Q: What surface does this minibinder cover on its target, a DUF2917 domain-containing protein from unclassified Caldilineaceae?

Target: MGQEVAIDEKVRVAVRALPAGKIAPRSFVWQGSTHFVIALGRQWVEEVDGVGWRCFLVQTQGQNSFELRWEPVEDEWVLHRGWLVNLV

Starting binder: HPLRREAVERLRRLFEQLVREVERAAEAAGGDLERFERAKFRLAARMYNEARRAAREHGFSEEEFYELFYEFFDEHYDPINRYFQ

Computed backbone of the complex, before any changes:
Amino acid sequence: MGQEVAIDEKVRVAVRALPAGKIAPRSFVWQGSTHFVIALGRQWVEEVDGVGWRCFLVQTQGQNSFELRWEPVEDEWVLHRGWLVNLV
Amino acid sequence: HPLRREAVERLRRLFEQLVREVERAAEAAGGDLERFERAKFRLAARMYNEARRAAREHGFSEEEFYELFYEFFDEHYDPINRYFQ
């Protein structure tokens, strides 16, 4: 993976509906650009102050990877961090 | 445009190839999710780059390419990603 960068920004995410009421991220907007998910990796749950977040590791175009977190009650997404390859 | 129709068929074949390669990578990983994830990410990046190059050669705009990529990615999304659920 590329260089890890902390982000922690709310982002707008387009999602794909899956069976059993589940979802997966398809794309998100960050820094004025649309990042398309080209591969989905691991998923897990993080609990922060009693709130459960569904976490997704994704790869986008350009070979960058990102950790997206979804809070289902408020339907909010946070881009928690990235692993960026061509920072220069 | 007849060449654009051929390009769409090329993209479909690339996605179908990706699915087969991801399935082989899952078998080779033998339950090691990190090994599988790294292989899957490498394969997907290669396929994406090949698809973008092919689309540009056939005169697709960036917007047209993203719409086609999105359609094919969704068509194959579930088979590729079931191994993480």

A: Mostly strands, where the binder's second and third helices lie across hydrophobic residues flanked by arginines and glutamines. All structures and outcomes here are computed, with nothing measured in a lab. Each trial edits the best binder so far, called the reference.

Q: What does D74S do in helix 3?

A: D74 forms salt bridges with target R16 and R26. Replacing it is predicted to be harmless, and the reference stays. The pose shifts, with serine still touching R16 and binder E67 pairing with R26, which may compensate.

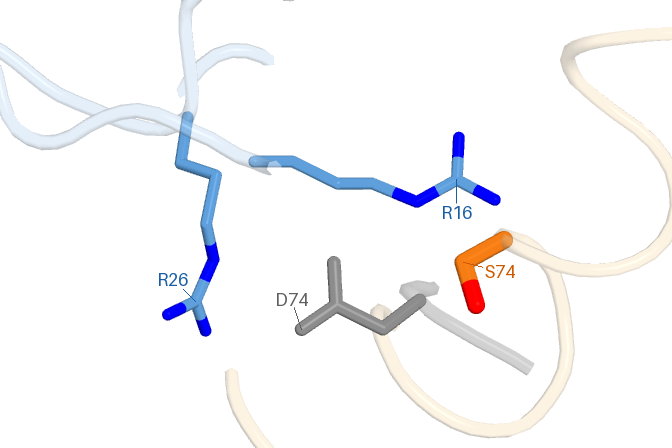
D74S beside target R16 and R26, with the old side chain gray, the new one orange and target residues blue. The close-ups each come from a single predicted structure, whose polar contacts are dashed; the text counts only contacts that most of the models share.

Q: And A44V+D74S?

A: A44, in helix 2, rests on target I38, while D74 pairs with the arginines. The modelled interface holds level. Valine also reaches target A39 and serine hydrogen-bonds to target R16, suggesting room for a slightly larger residue at 44.

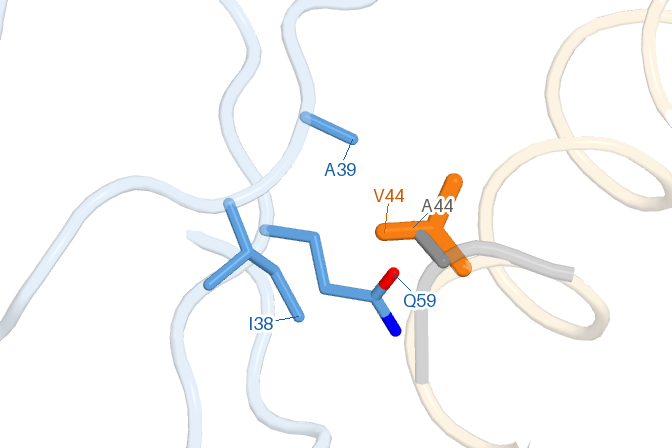
A44V with target I38, A39 and Q59.

Q: What about D74W?

A: This puts a large ring in place of the aspartate bridging target R16 and R26. Expected affinity is about the same. Tryptophan lies against target R16, A24 and L40, and binder E67 again pairs with R26, so a charge at 74 seems dispensable.

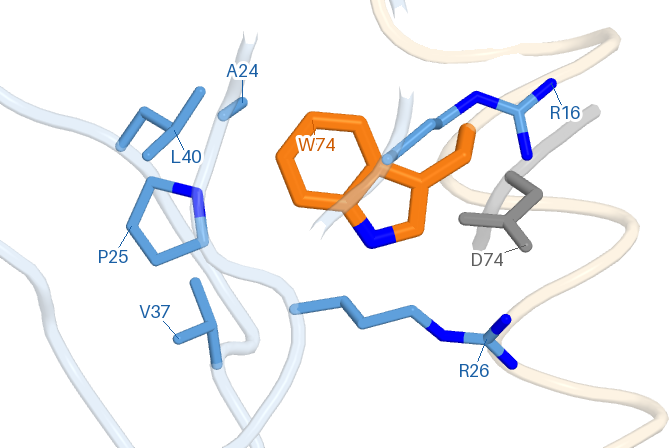
D74W among target R16, A24, R26 and L40.

Q: How does E37Y+K40T fare?

A: In helix 2, E37 touches target G41 and L57 and holds target R42 by a salt bridge and a backbone hydrogen bond. K40 hydrogen-bonds to the backbone of target L40. The pair is predicted to weaken binding greatly. No reliable pose emerges, so contacts cannot explain the loss or assign it to either edit.

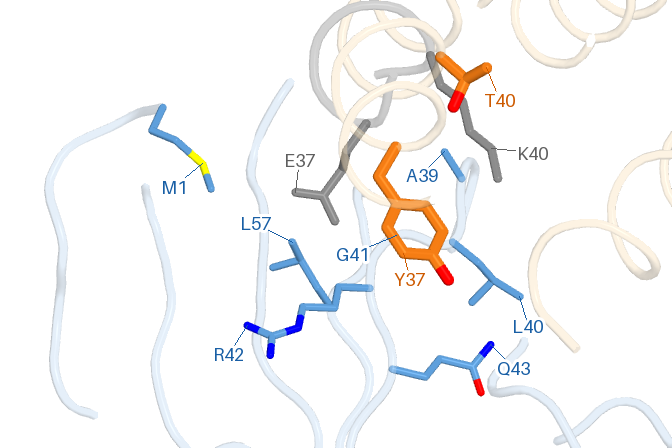
E37Y+K40T near target L40, G41, R42 and L57.

Q: And E37Y+Y48E?

A: Besides E37 at target R42, this changes Y48, which leans on target I38 and Q61. The modelled interface deteriorates. E48 keeps those neighbors and bonds to the backbone of target G62. Y37 touches target G41 and R42 without the polar bonds, and binder F84 loses both residues, possibly through crowding. Either edit could be responsible.

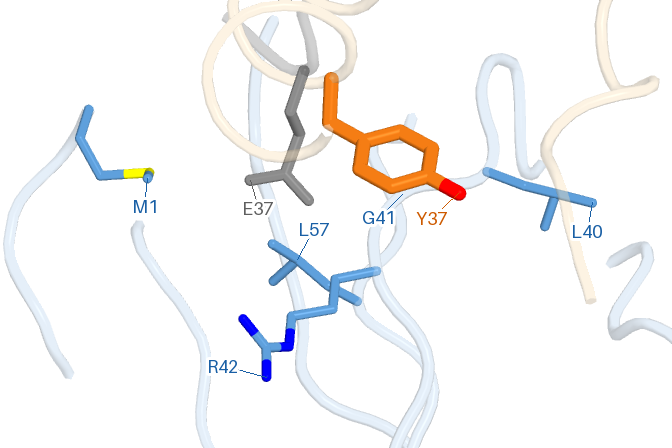
E37Y beside target G41, R42 and L57.

Q: What happens with F41S+A45L?

A: F41 sits among target A39, L40, G41, L57, V58 and Q59, and A45 touches target Q63. Together the edits are expected to reduce affinity. Leucine keeps Q63, but serine retains only hydrogen bonding to Q59, and binder E37 loses its salt bridge. Lost ring packing is a plausible cause, though it is not isolated.

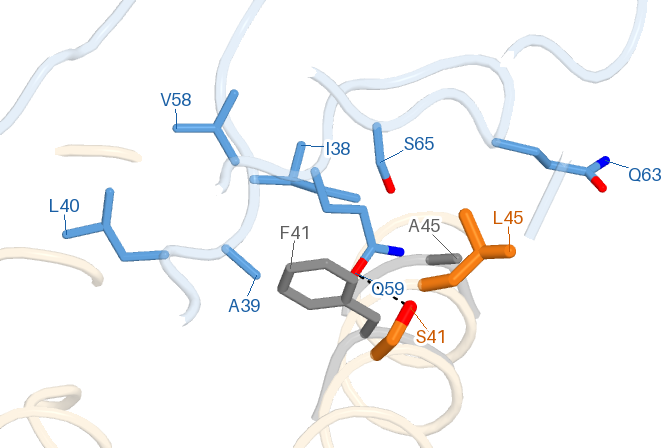
F41S+A45L with target A39, V58, Q59 and Q63.

Q: What about E37D+F41M?

A: This shortens the acid at target R42 and replaces the ring lying between target A39 and L57. It is predicted to be very harmful. The binder cannot be placed with confidence, so the cause is unclear, but keeping charge and hydrophobicity apparently does not suffice.

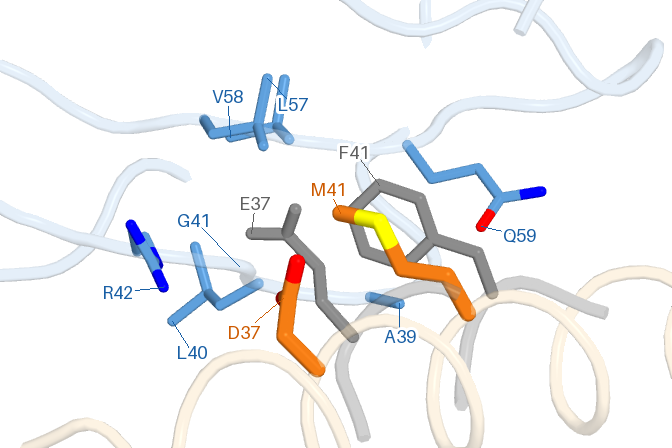
E37D+F41M near target A39, R42, L57 and Q59.

Q: What does N81L do?

A: N81, in helix 3, touches target L40 and hydrogen-bonds to its backbone. Predicted binding hardly changes. Leucine meets target L18 and L40, perhaps making up for the bond with hydrophobic contact.

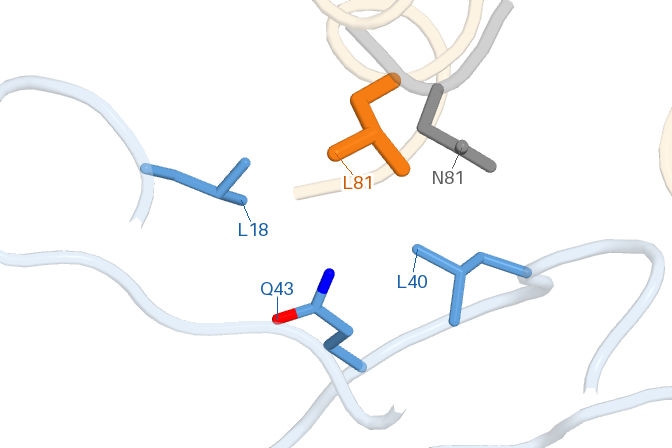
N81L beside target L18, L40 and Q43.

Q: And E37K?

A: It reverses the charge paired with target R42. The modelled interface deteriorates sharply. There is no trustworthy pose to inspect, though repulsion between lysine and arginine is a reasonable guess.

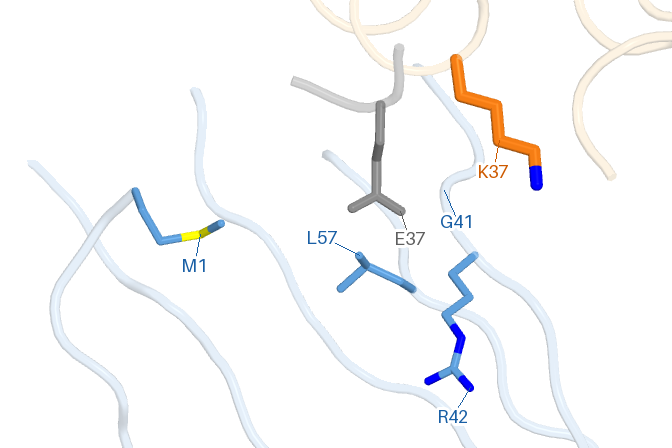
E37K near target G41, R42 and L57.

Q: How does K40M fare?

A: It removes the amine that bonds to the backbone of target L40. The edit is predicted to be harmless. Methionine only grazes target A39 and L40, so that bond probably contributes little.

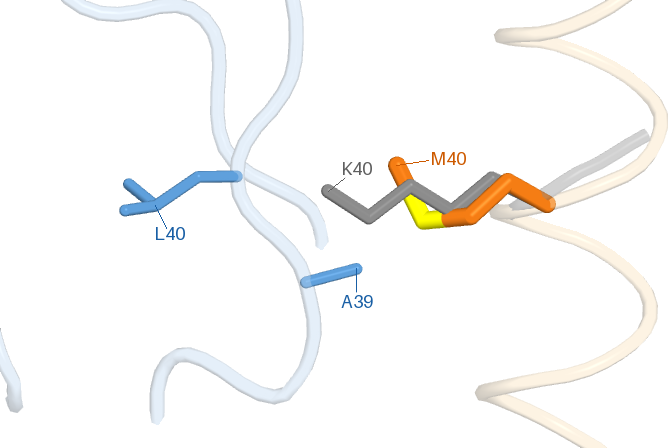
K40M with target A39 and L40.

Q: What about F41T?

A: A small, branched residue replaces the ring spanning the target strands around A39 and L57. This is expected to reduce affinity severely. The pose is too uncertain to give contacts, but threonine probably cannot fill the space that phenylalanine covers.

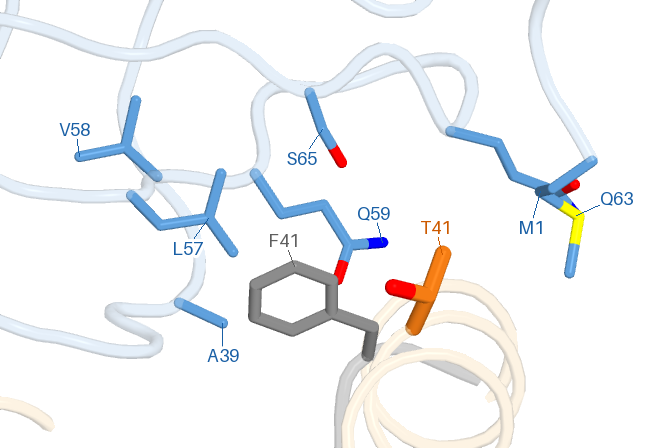
F41T near target A39, L57, V58 and Q59.

Q: And Y48F+D74S?

A: Y48 contacts target I38 and Q61, and D74 contacts target R16 and R26. The modelled interface is about as good as before, leaving the starting design as the reference. Phenylalanine keeps the tyrosine's neighbors and serine bonds to R16, so the hydroxyl at 48 looks unnecessary.

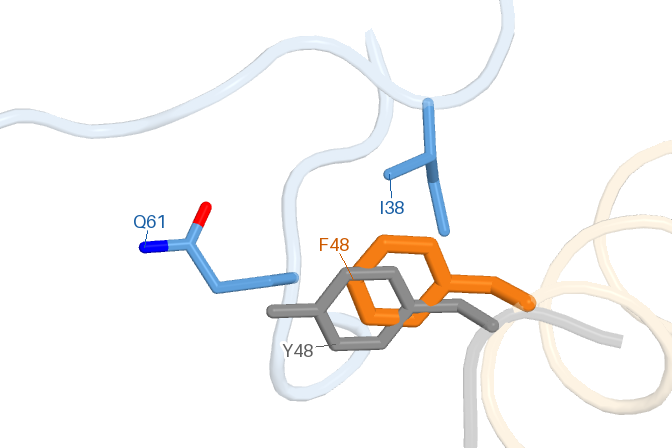
Y48F beside target I38 and Q61.

Q: What happens with V22T+K40Y?

A: V22, in helix 1, has no consistent target contact, while K40 bonds to the backbone of target L40. The pair is predicted to strengthen binding and becomes the reference. T22 likewise makes no lasting contact, and Y40 rests on target A39, while binder F41 and N81 stop packing against target L40. The ring's packing may explain the gain, but this trial does not separate the edits.

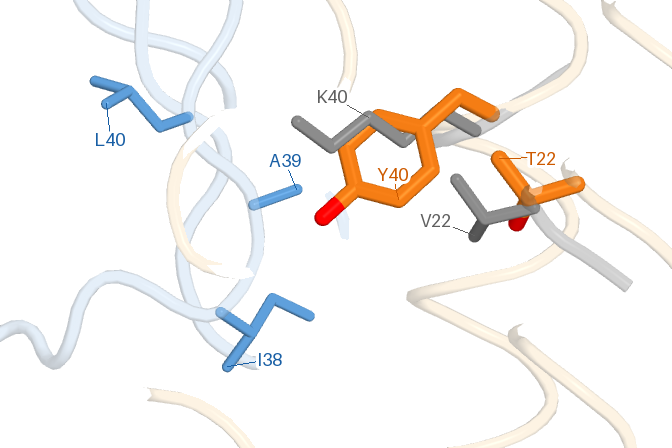
V22T+K40Y, shown with target I38, A39 and L40.

Q: What does F73D do to this reference?

A: F73 here touches target I38. Expected affinity stays much the same. Aspartate forms a salt bridge with target R16, while binder D78 bonds to target Q43 and binder I80 meets target R42. These gains may offset the lost ring.

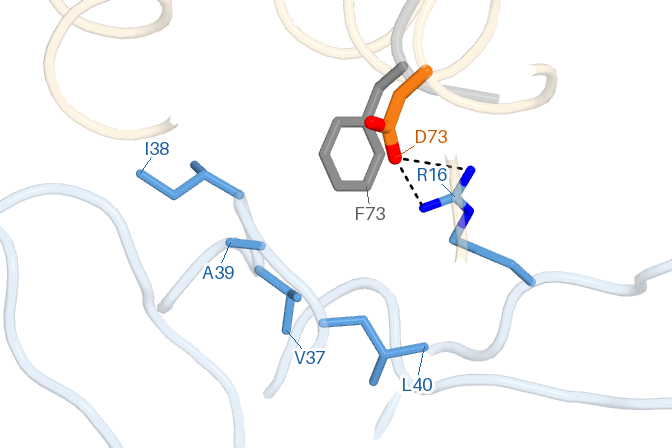
F73D with target R16, V37 and I38.

Q: And Y40K?

A: This takes the tyrosine off target A39 and restores lysine, keeping T22. The reversal is predicted to be harmful, so Y40 stays. Lysine regains its bond to the backbone of target L40, which apparently counts for less than the ring's packing. With T22 in both designs, the comparison credits the tyrosine.

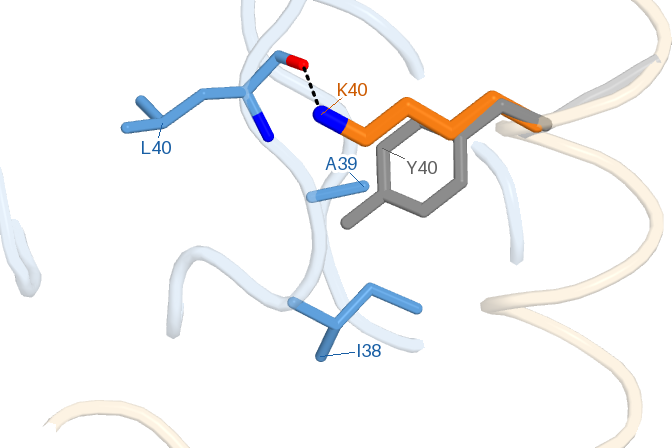
Y40K beside target I38, A39 and L40.

Q: How does F41K+F73W fare?

A: F41 covers target A39, G41 and L57 through Q59, and F73 touches target I38. The edits are predicted to weaken binding markedly. Lysine keeps only Q59, tryptophan moves onto target V37, A39 and L40, and target R42 loses bonds to binder E34 and E37. Given F41T, losing the ring at 41 is the likelier cause, though tryptophan may contribute.

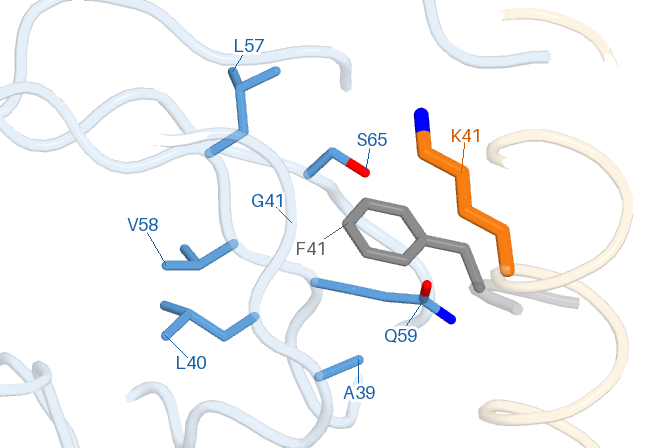
F41K among target A39, G41, L57 and Q59.

Q: What about Y77V?

A: Y77, in helix 3, lies against target R16 and L18. The edit is predicted to be harmless, and the reference is unchanged. Valine keeps only L18, which suggests that a modest hydrophobic contact is enough here.

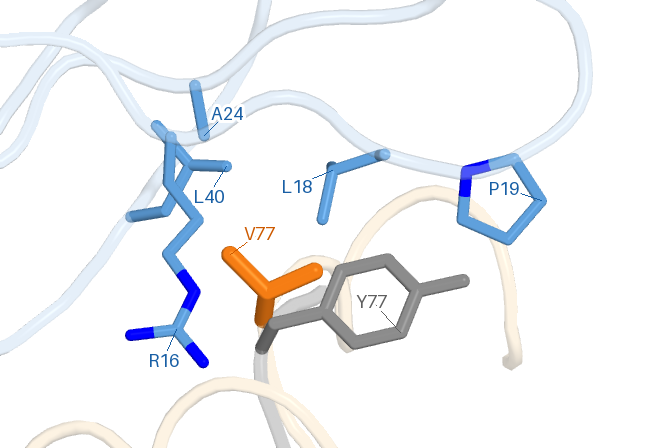
Y77V with target R16, L18 and L40.

Q: And E37T?

A: E37 touches target G41 and holds target R42 through its salt bridge and backbone hydrogen bond. The modelled interface improves, and this becomes the reference. Threonine just brushes target L57. Binder L33 now meets R42, binder F41 reaches target M1, and binder E34 loses its salt bridge to R42. A small neutral residue may let its neighbors settle better, although its own contacts do not explain the gain.

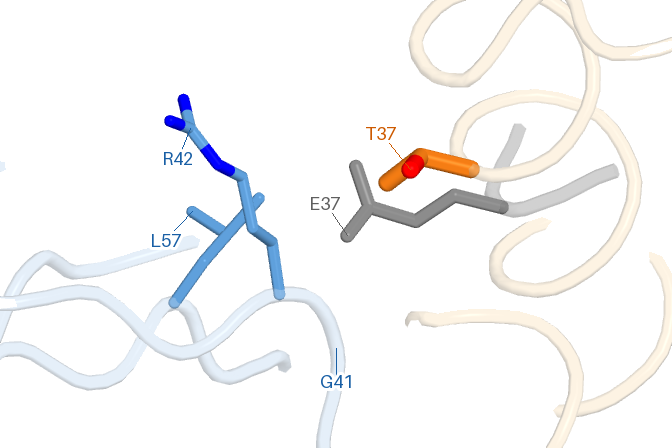
E37T beside target G41, R42 and L57.

Q: Which design comes out best overall?

A: The one carrying V22T+E37T+K40Y, whose modelled interface is confident and far better than at the start.

Final binder: HPLRREAVERLRRLFEQLVRETERAAEAAGGDLERFTRAYFRLAARMYNEARRAAREHGFSEEEFYELFYEFFDEHYDPINRYFQ

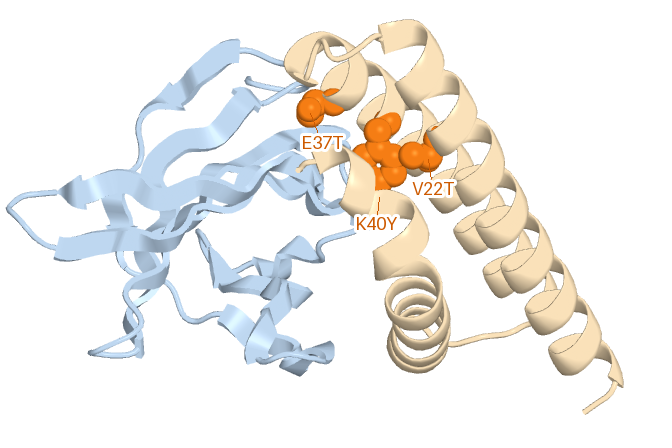
The final complex, with the target pale blue, the binder pale orange and the side chains of V22T+E37T+K40Y as orange spheres.

Q: What does this target want from a binder?

A: The predictions favor aromatic packing across its strands. Binder F41 appears central, covering target A39, G41 and L57 through Q59, and every trial that replaces it does worse. At binder position 40, tyrosine on target A39 is preferred to lysine. At 37, threonine is favored over glutamate, at least alongside Y40, with binder L33 against target R42.

Binder Y48, F69 and F73 surround target I38, and binder Y66 and Y70 cover target F36, though 66, 69 and 70 are untested. Binder positions 44, 48, 73, 74, 77 and 81 each accept some substitution without a clear gain, and the salt bridges from D74 look optional.

The predictions argue against small polar or charged residues at 41 and against lysine at 37. Tyrosine or aspartate at 37 and methionine at 41 are also suspect, though they appear only in paired edits.